# Refining an antibody against a bacterial oxidase-like protein

The target is a pyridoxamine 5'-phosphate oxidase N-terminal domain-containing protein from Actinomycetes. Its binding site combines nonpolar patches on strands and helices with loops rich in aspartate and arginine. All structures and effects here are computed, each outcome coming from a comparison of predicted interfaces, and nothing is measured.

Target sequence: MTSAQERFGSARVARLATVGSNPAGSNPVGSNTVESNTVGSETVPHLVPIVFALDSDGRTDAIYSCVDHKPKRTQRLRRLANIAANPAVSLLVDHYDDDWTALWWVRVDGRAAVVDADSPAGSTAIDVLAEKYAQYRTDRPDGPVIVVRDLRWHEWVARP

Starting antibody Fv: VH: QVQLVQSGGEVKKPGASVKVSCKASGYTSTGAYSSWVRQAPGQGLEWMGWIDIYIDMTKYAQKVQGRVSMTIDTHTSTANMELRSLRSDDTAVYYCAKEYIIIKPDGEYTNIAVWGQGTTVTVSS VL: DVVMTQSPLSLPVTLGQPASISCRSSQSLEKGNRKRGLSWFQQRPGQSPRRLIYKTSNRASGVPDRFSGSGSGTDFTLKISRVEAEDVGVYYCMQTLNARYTFGGGTKVEIK

Antibody residues carry H: for the heavy chain or L: for the light chain, and target residues have no prefix. Numbering runs sequentially along each chain, without an antibody numbering scheme.

At the start, CDR-H1 and CDR-H2 gather around P120, CDR-H3 lies against L80, V114, V115 and P144, and the light chain faces the charged loops.

## 1. Position L:34

If we introduce R to Y at position L:34, in CDR-L1, the prediction is steady binding. The arginine forms salt bridges with D139 and D142 and a hydrogen bond to the R140 backbone. Tyrosine gives these up, but still rests against R140 and D142 and hydrogen-bonds to D118, which may compensate. We keep the starting design.

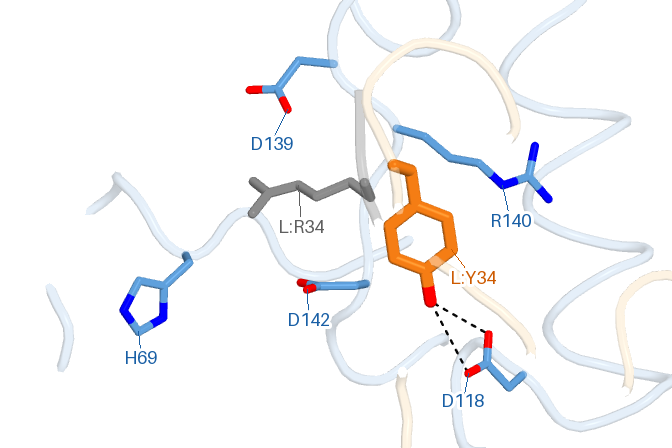
R to Y at L:34 near D118, D139, R140 and D142, with the old side chain gray, the new one orange and target residues blue. Dashes in these pictures mark polar contacts in a single prediction; the text goes by what most predictions agree on, which may be fewer bonds.

## 2. Positions H:52 and H:56

Swapped into the starting design, D to R at position H:52 and D to N at position H:56 are predicted to impair binding severely. In CDR-H2, H:D52 fits against P120 and A121 and hydrogen-bonds to the A121 backbone, while H:D56 touches R59. The mutant cannot be placed reliably on the target, so its contacts are unknown. A long, positive arginine may not fit where the short aspartate sits, but either substitution could be responsible. Both are dropped.

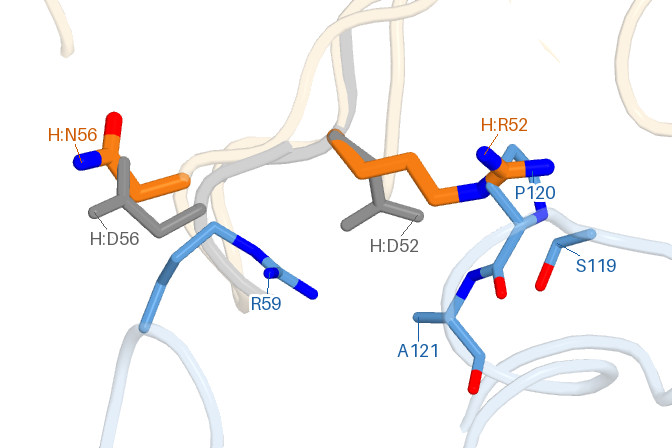
D to R at H:52 and D to N at H:56, laid onto the earlier pose beside R59, P120 and A121.

## 3. Positions H:33 and H:109

Taken together, Y to F at position H:33 and Y to K at position H:109 appear to disfavor binding in the prediction. The CDR-H1 ring still meets P120 without its hydroxyl, the CDR-H3 lysine still meets P144, and H:I101 gains contact with V114. These contacts do not explain the decline or show which substitution causes it. Neither is kept.

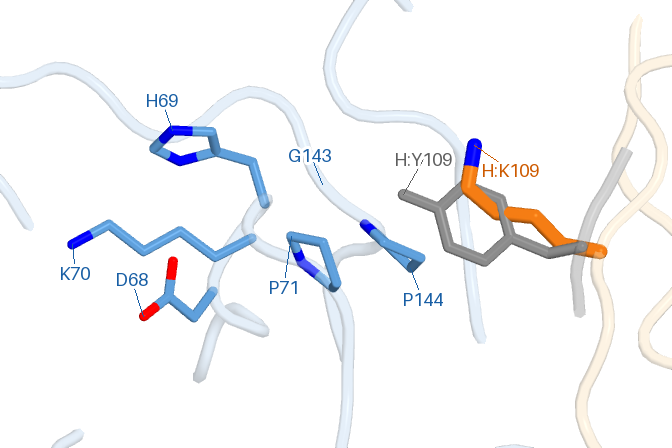
Y to K at H:109, with K70, P71 and P144 among the surrounding residues.

## 4. Positions H:54 and H:105

With Y to K at position H:54 and P to R at position H:105, we can expect steady binding. In CDR-H2, lysine retains the tyrosine's contact with A113 and its backbone hydrogen bond to R149, but loses V115. In CDR-H3, the proline only grazes A81, and arginine finds no lasting partner.

The antibody shifts: H:Y33 reaches S119, L:N33 bonds to the R140 backbone, and H:I103 leaves A81. Gains and losses may cancel, and we keep neither substitution.

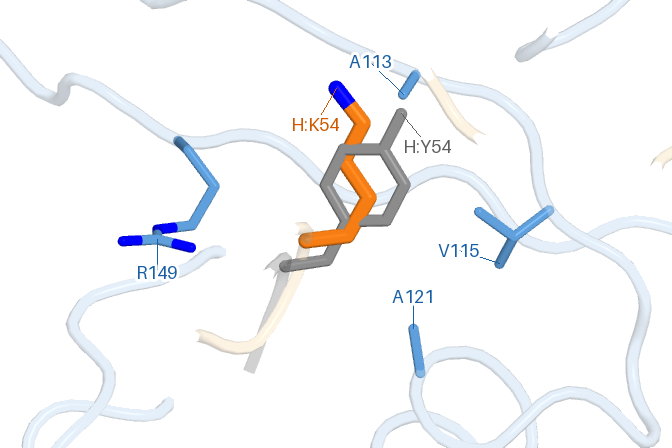
Y to K at H:54 beside A113, V115 and R149.

## 5. Position H:103

Placed in the starting design, I to T at position H:103 leaves predicted binding unaltered. This CDR-H3 isoleucine spans L80, A81, A84 and V114. The smaller, more polar threonine reaches only L80 and A81, but H:I101 takes up contact with V114, perhaps covering the loss. Isoleucine stays.

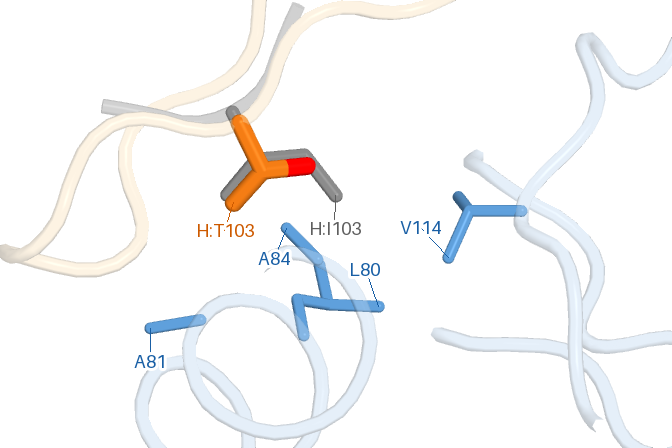
I to T at H:103 among L80, A81, A84 and V114.

## 6. Positions H:109 and L:35

As a pair, Y to P at position H:109 and K to T at position L:35 appear to favor binding in the prediction. Proline keeps the tyrosine's contact with P144 and adds L80. Next door, H:E108 gains a salt bridge with R73 and touches L77, although H:I103 loses A81 and H:E99 comes near the like-charged D116. Neither residue at L:35, in CDR-L1, holds a contact with the target.

Proline restricts the backbone and may set CDR-H3 in a better-fitting shape, but the pairing prevents us from crediting it alone. This mutant becomes the best design so far, with both substitutions carried forward.

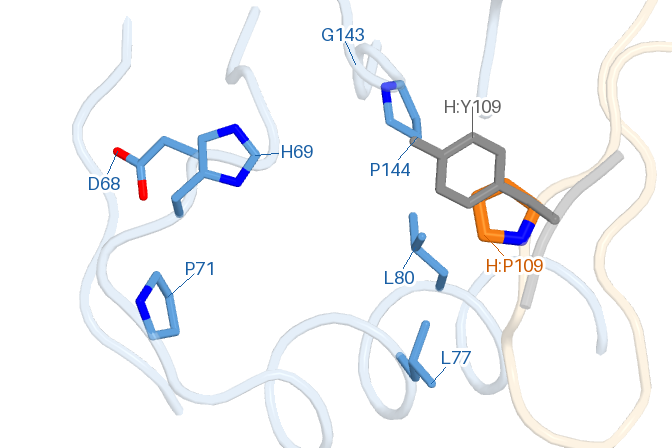
Y to P at H:109 near L77, L80 and P144.

## 7. Position H:112

If we introduce I to R at position H:112, the prediction is tighter binding. Neither side chain at this CDR-H3 position makes a lasting target contact. Elsewhere, H:G31 gains a backbone hydrogen bond with V114 and H:Y33 reaches S119, while H:Y54 loses its bond to R149 and H:E108 leaves L77. The effect seems indirect, perhaps through loop shape or overall charge. The arginine joins the best design so far.

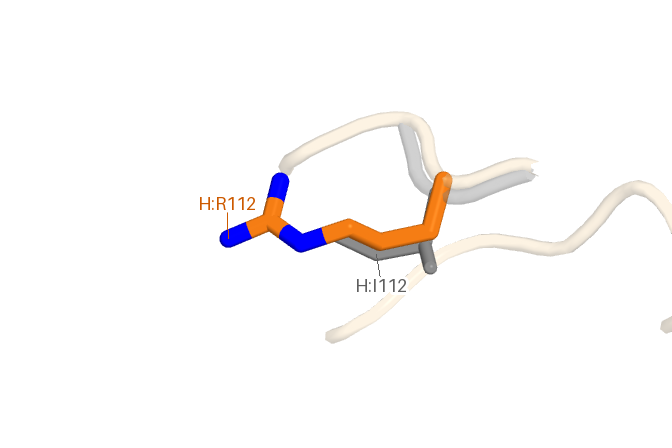
I to R at H:112, with no target residue close enough to draw.

## 8. Position L:31

Swapped into the best design so far, K to R at position L:31 has no clear effect on predicted binding. The CDR-L1 lysine forms a salt bridge with D127 and lies against the like-charged R140. Arginine stays beside R140 but trades the bridge for a hydrogen bond to S123.

L:R36 and L:K55 gain polar contacts, while H:G31 loses its bond to V114 and L:N33 lets go of D139 and R140. The D127 bridge therefore looks replaceable. We keep lysine.

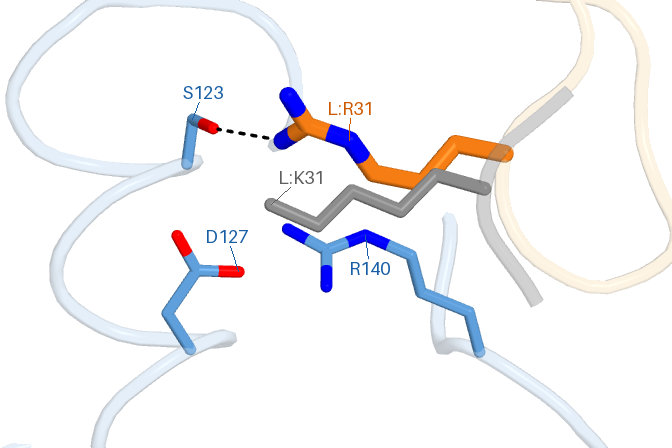
K to R at L:31 beside S123, D127 and R140.

## 9. Positions H:100 and L:34

Taken together, Y to W at position H:100 and R to K at position L:34 appear binding-neutral in the prediction. Neither aromatic residue at H:100, in CDR-H3, engages the target consistently. Lysine preserves the arginine's D139 salt bridge, R140 backbone bond and D142 contact, as suits a similar charge and reach, and also packs against R140. The H:G31 bond to V114 disappears without evident cost. Neither substitution is adopted.

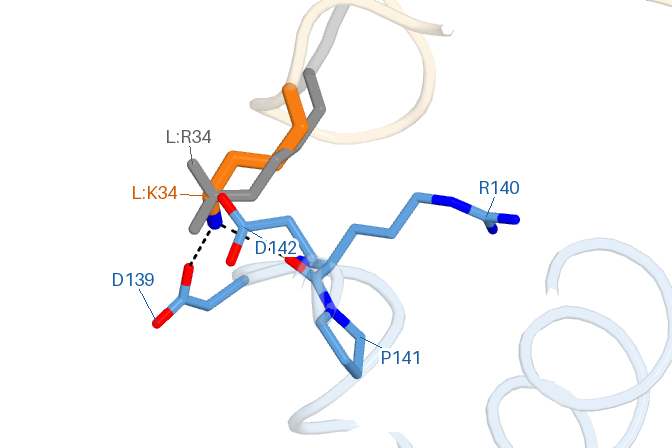
R to K at L:34 against D139, R140, P141 and D142.

## 10. Position H:50

When we introduce W to L at position H:50, in CDR-H2, we can expect steady binding. Leucine touches P120 just as tryptophan does, suggesting that a smaller nonpolar surface is enough here. Meanwhile, L:K55 exchanges its bond to the D142 backbone for a salt bridge with D118. Tryptophan stays.

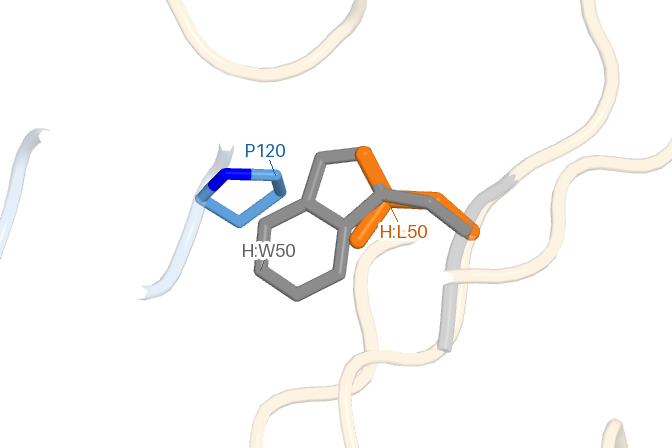
W to L at H:50 next to P120.

## 11. Position L:36

In the best design so far, R to Y at position L:36 does not alter predicted binding. The CDR-L1 arginine pairs with D118 but sits near the positive R140. Tyrosine removes both the attraction and the repulsion, lies against A117, D118 and R140, and hydrogen-bonds to the P141 backbone. The trade seems even, and we retain arginine.

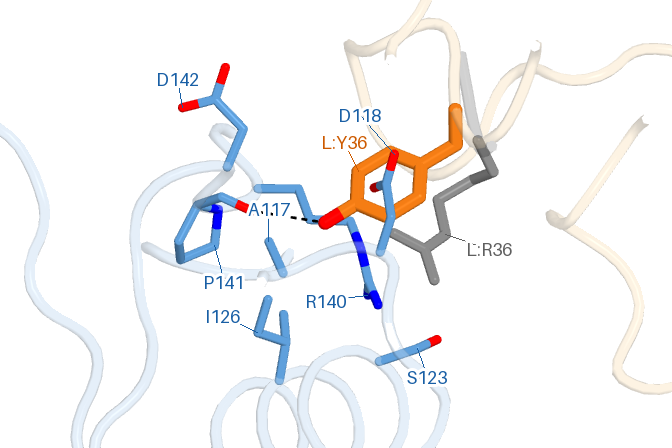
R to Y at L:36 among A117, D118, R140 and P141.

## 12. Position H:53

Taken on its own, I to Y at position H:53 appears binding-neutral in the prediction. This CDR-H2 residue bonds to R149 through its backbone, which tyrosine does equally well. H:D56 loses its salt bridge with R149 and L:N33 loses D139 and R140, while L:R36 and L:K55 gain polar contacts. The substitution is not carried forward.

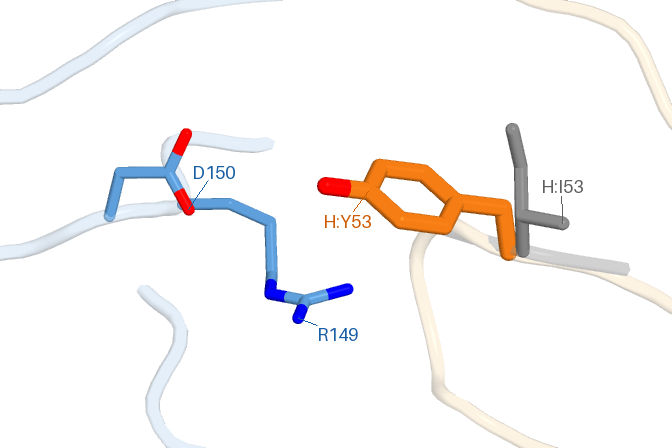
I to Y at H:53 near R149 and D150.

## 13. Positions H:53 and H:101

If we combine I to Y at position H:53 with I to K at position H:101, the prediction is looser binding. Tyrosine keeps the backbone bond to R149 and now also leans on that residue, and the H:D56 salt bridge is again lost. In CDR-H3, lysine retains the isoleucine's contacts with V115 and D116 and adds a salt bridge to D116.

Because the tyrosine alone is neutral, lysine is the likely cause. Stripping water from a charge beside nonpolar V115 may cost more than the new bridge repays. We discard the mutant.

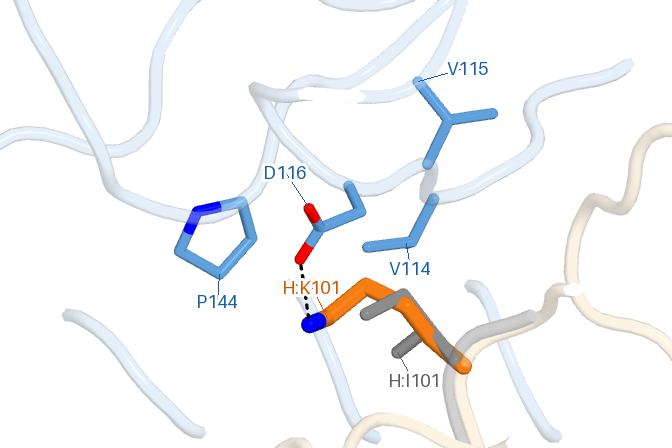
I to K at H:101 near V114, V115, D116 and P144.

## 14. Positions H:53 and H:54

Swapped into the best design so far, I to F at position H:53 and Y to W at position H:54 leave predicted binding about the same. Phenylalanine keeps the backbone bond to R149 and adds packing against it. Where tyrosine covers A113 and V115, tryptophan leaves V115 and spreads over R111, A112, A113, V147 and R149.

H:I55 reaches Y64 and L:R36 bonds to R140, but H:G31, H:D56 and L:N33 lose contacts, possibly offsetting the broader coverage. Neither substitution is kept.

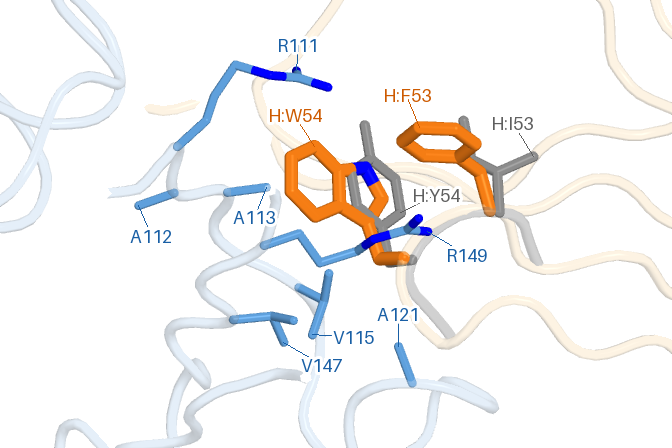
I to F at H:53 and Y to W at H:54 near R111, A113, V115, V147 and R149.

## 15. Position H:105

By itself, P to S at position H:105 looks neutral for predicted binding. Like proline, serine only brushes A81, so this CDR-H3 position seems peripheral. H:Y54 regains its backbone bond to R149 without clear benefit. Proline stays.

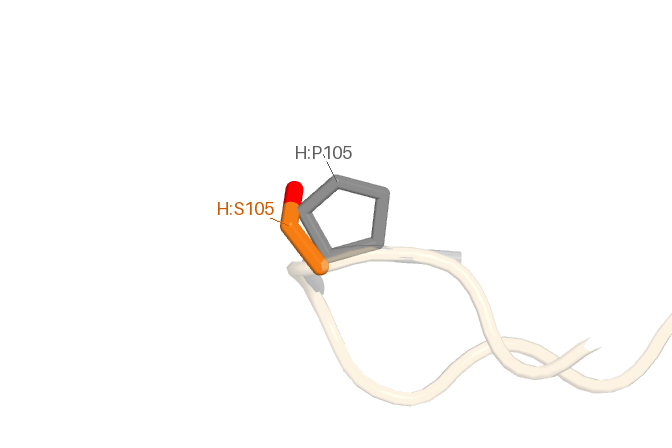
P to S at H:105, with no target residue near enough to show.

## 16. Positions H:30 and L:31

If we introduce T to L at position H:30 and K to W at position L:31, we can expect looser binding. The CDR-H1 threonine touches V114 and hydrogen-bonds to its backbone, whereas leucine has no hydroxyl and meets A113 instead. Tryptophan stays against R140 but cannot form the lysine's salt bridge with D127. The bonds from H:G31 to V114 and from L:N33 to R140 also vanish.

Mutant 8 tolerates losing those bonds and the D127 bridge, so suspicion falls on the missing threonine or on tryptophan's bulk and lack of charge. We cannot separate these, and both substitutions are dropped.

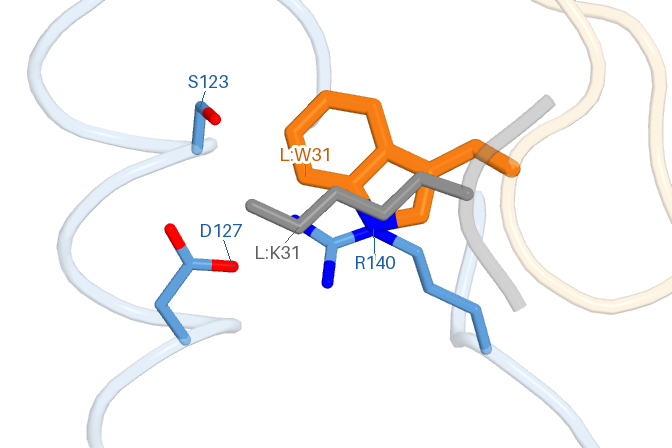
K to W at L:31 beside S123, D127 and R140.

## The resulting design

The best design overall is mutant 7, which carries Y to P at position H:109, K to T at position L:35 and I to R at position H:112. It is predicted to bind better than the start, with a confidently modelled interface.

Final sequence: VH: QVQLVQSGGEVKKPGASVKVSCKASGYTSTGAYSSWVRQAPGQGLEWMGWIDIYIDMTKYAQKVQGRVSMTIDTHTSTANMELRSLRSDDTAVYYCAKEYIIIKPDGEPTNRAVWGQGTTVTVSS VL: DVVMTQSPLSLPVTLGQPASISCRSSQSLEKGNRTRGLSWFQQRPGQSPRRLIYKTSNRASGVPDRFSGSGSGTDFTLKISRVEAEDVGVYYCMQTLNARYTFGGGTKVEIK

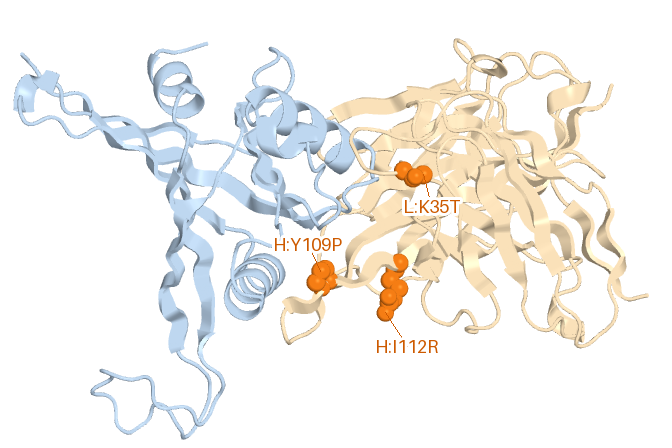
The final complex, with the target pale blue, the antibody pale orange and the side chains that differ from the start as orange spheres.

## What this target wants

The predictions favor nonpolar side chains over the target's nonpolar patches: H:Y33, H:W50 and H:I55 around P120, H:I101 on V115, and H:I103 and H:P109 against L80. Small polar residues accompany them, with H:T30 bonding to the V114 backbone and H:D52 to the A121 backbone. They also favor keeping proline at H:109 together with threonine at L:35, and arginine at H:112, although the last two make no lasting target contact.

Around this core, H:E108 pairs with R73, H:N111 and L:K55 meet D116, and positive residues at L:31, L:34 and L:36 face D127, D139 and D118. These CDR-L1 positions each accept an alternative that can still hydrogen-bond. H:50, H:53, H:54, H:103 and H:105 are also tolerant, with no predicted gain from extra bulk at H:53 and H:54.

The predictions argue against lysine at H:101, despite its salt bridge, and most strongly against arginine at H:52 combined with asparagine at H:56. They also disfavor phenylalanine at H:33 with lysine at H:109, and leucine at H:30 with tryptophan at L:31.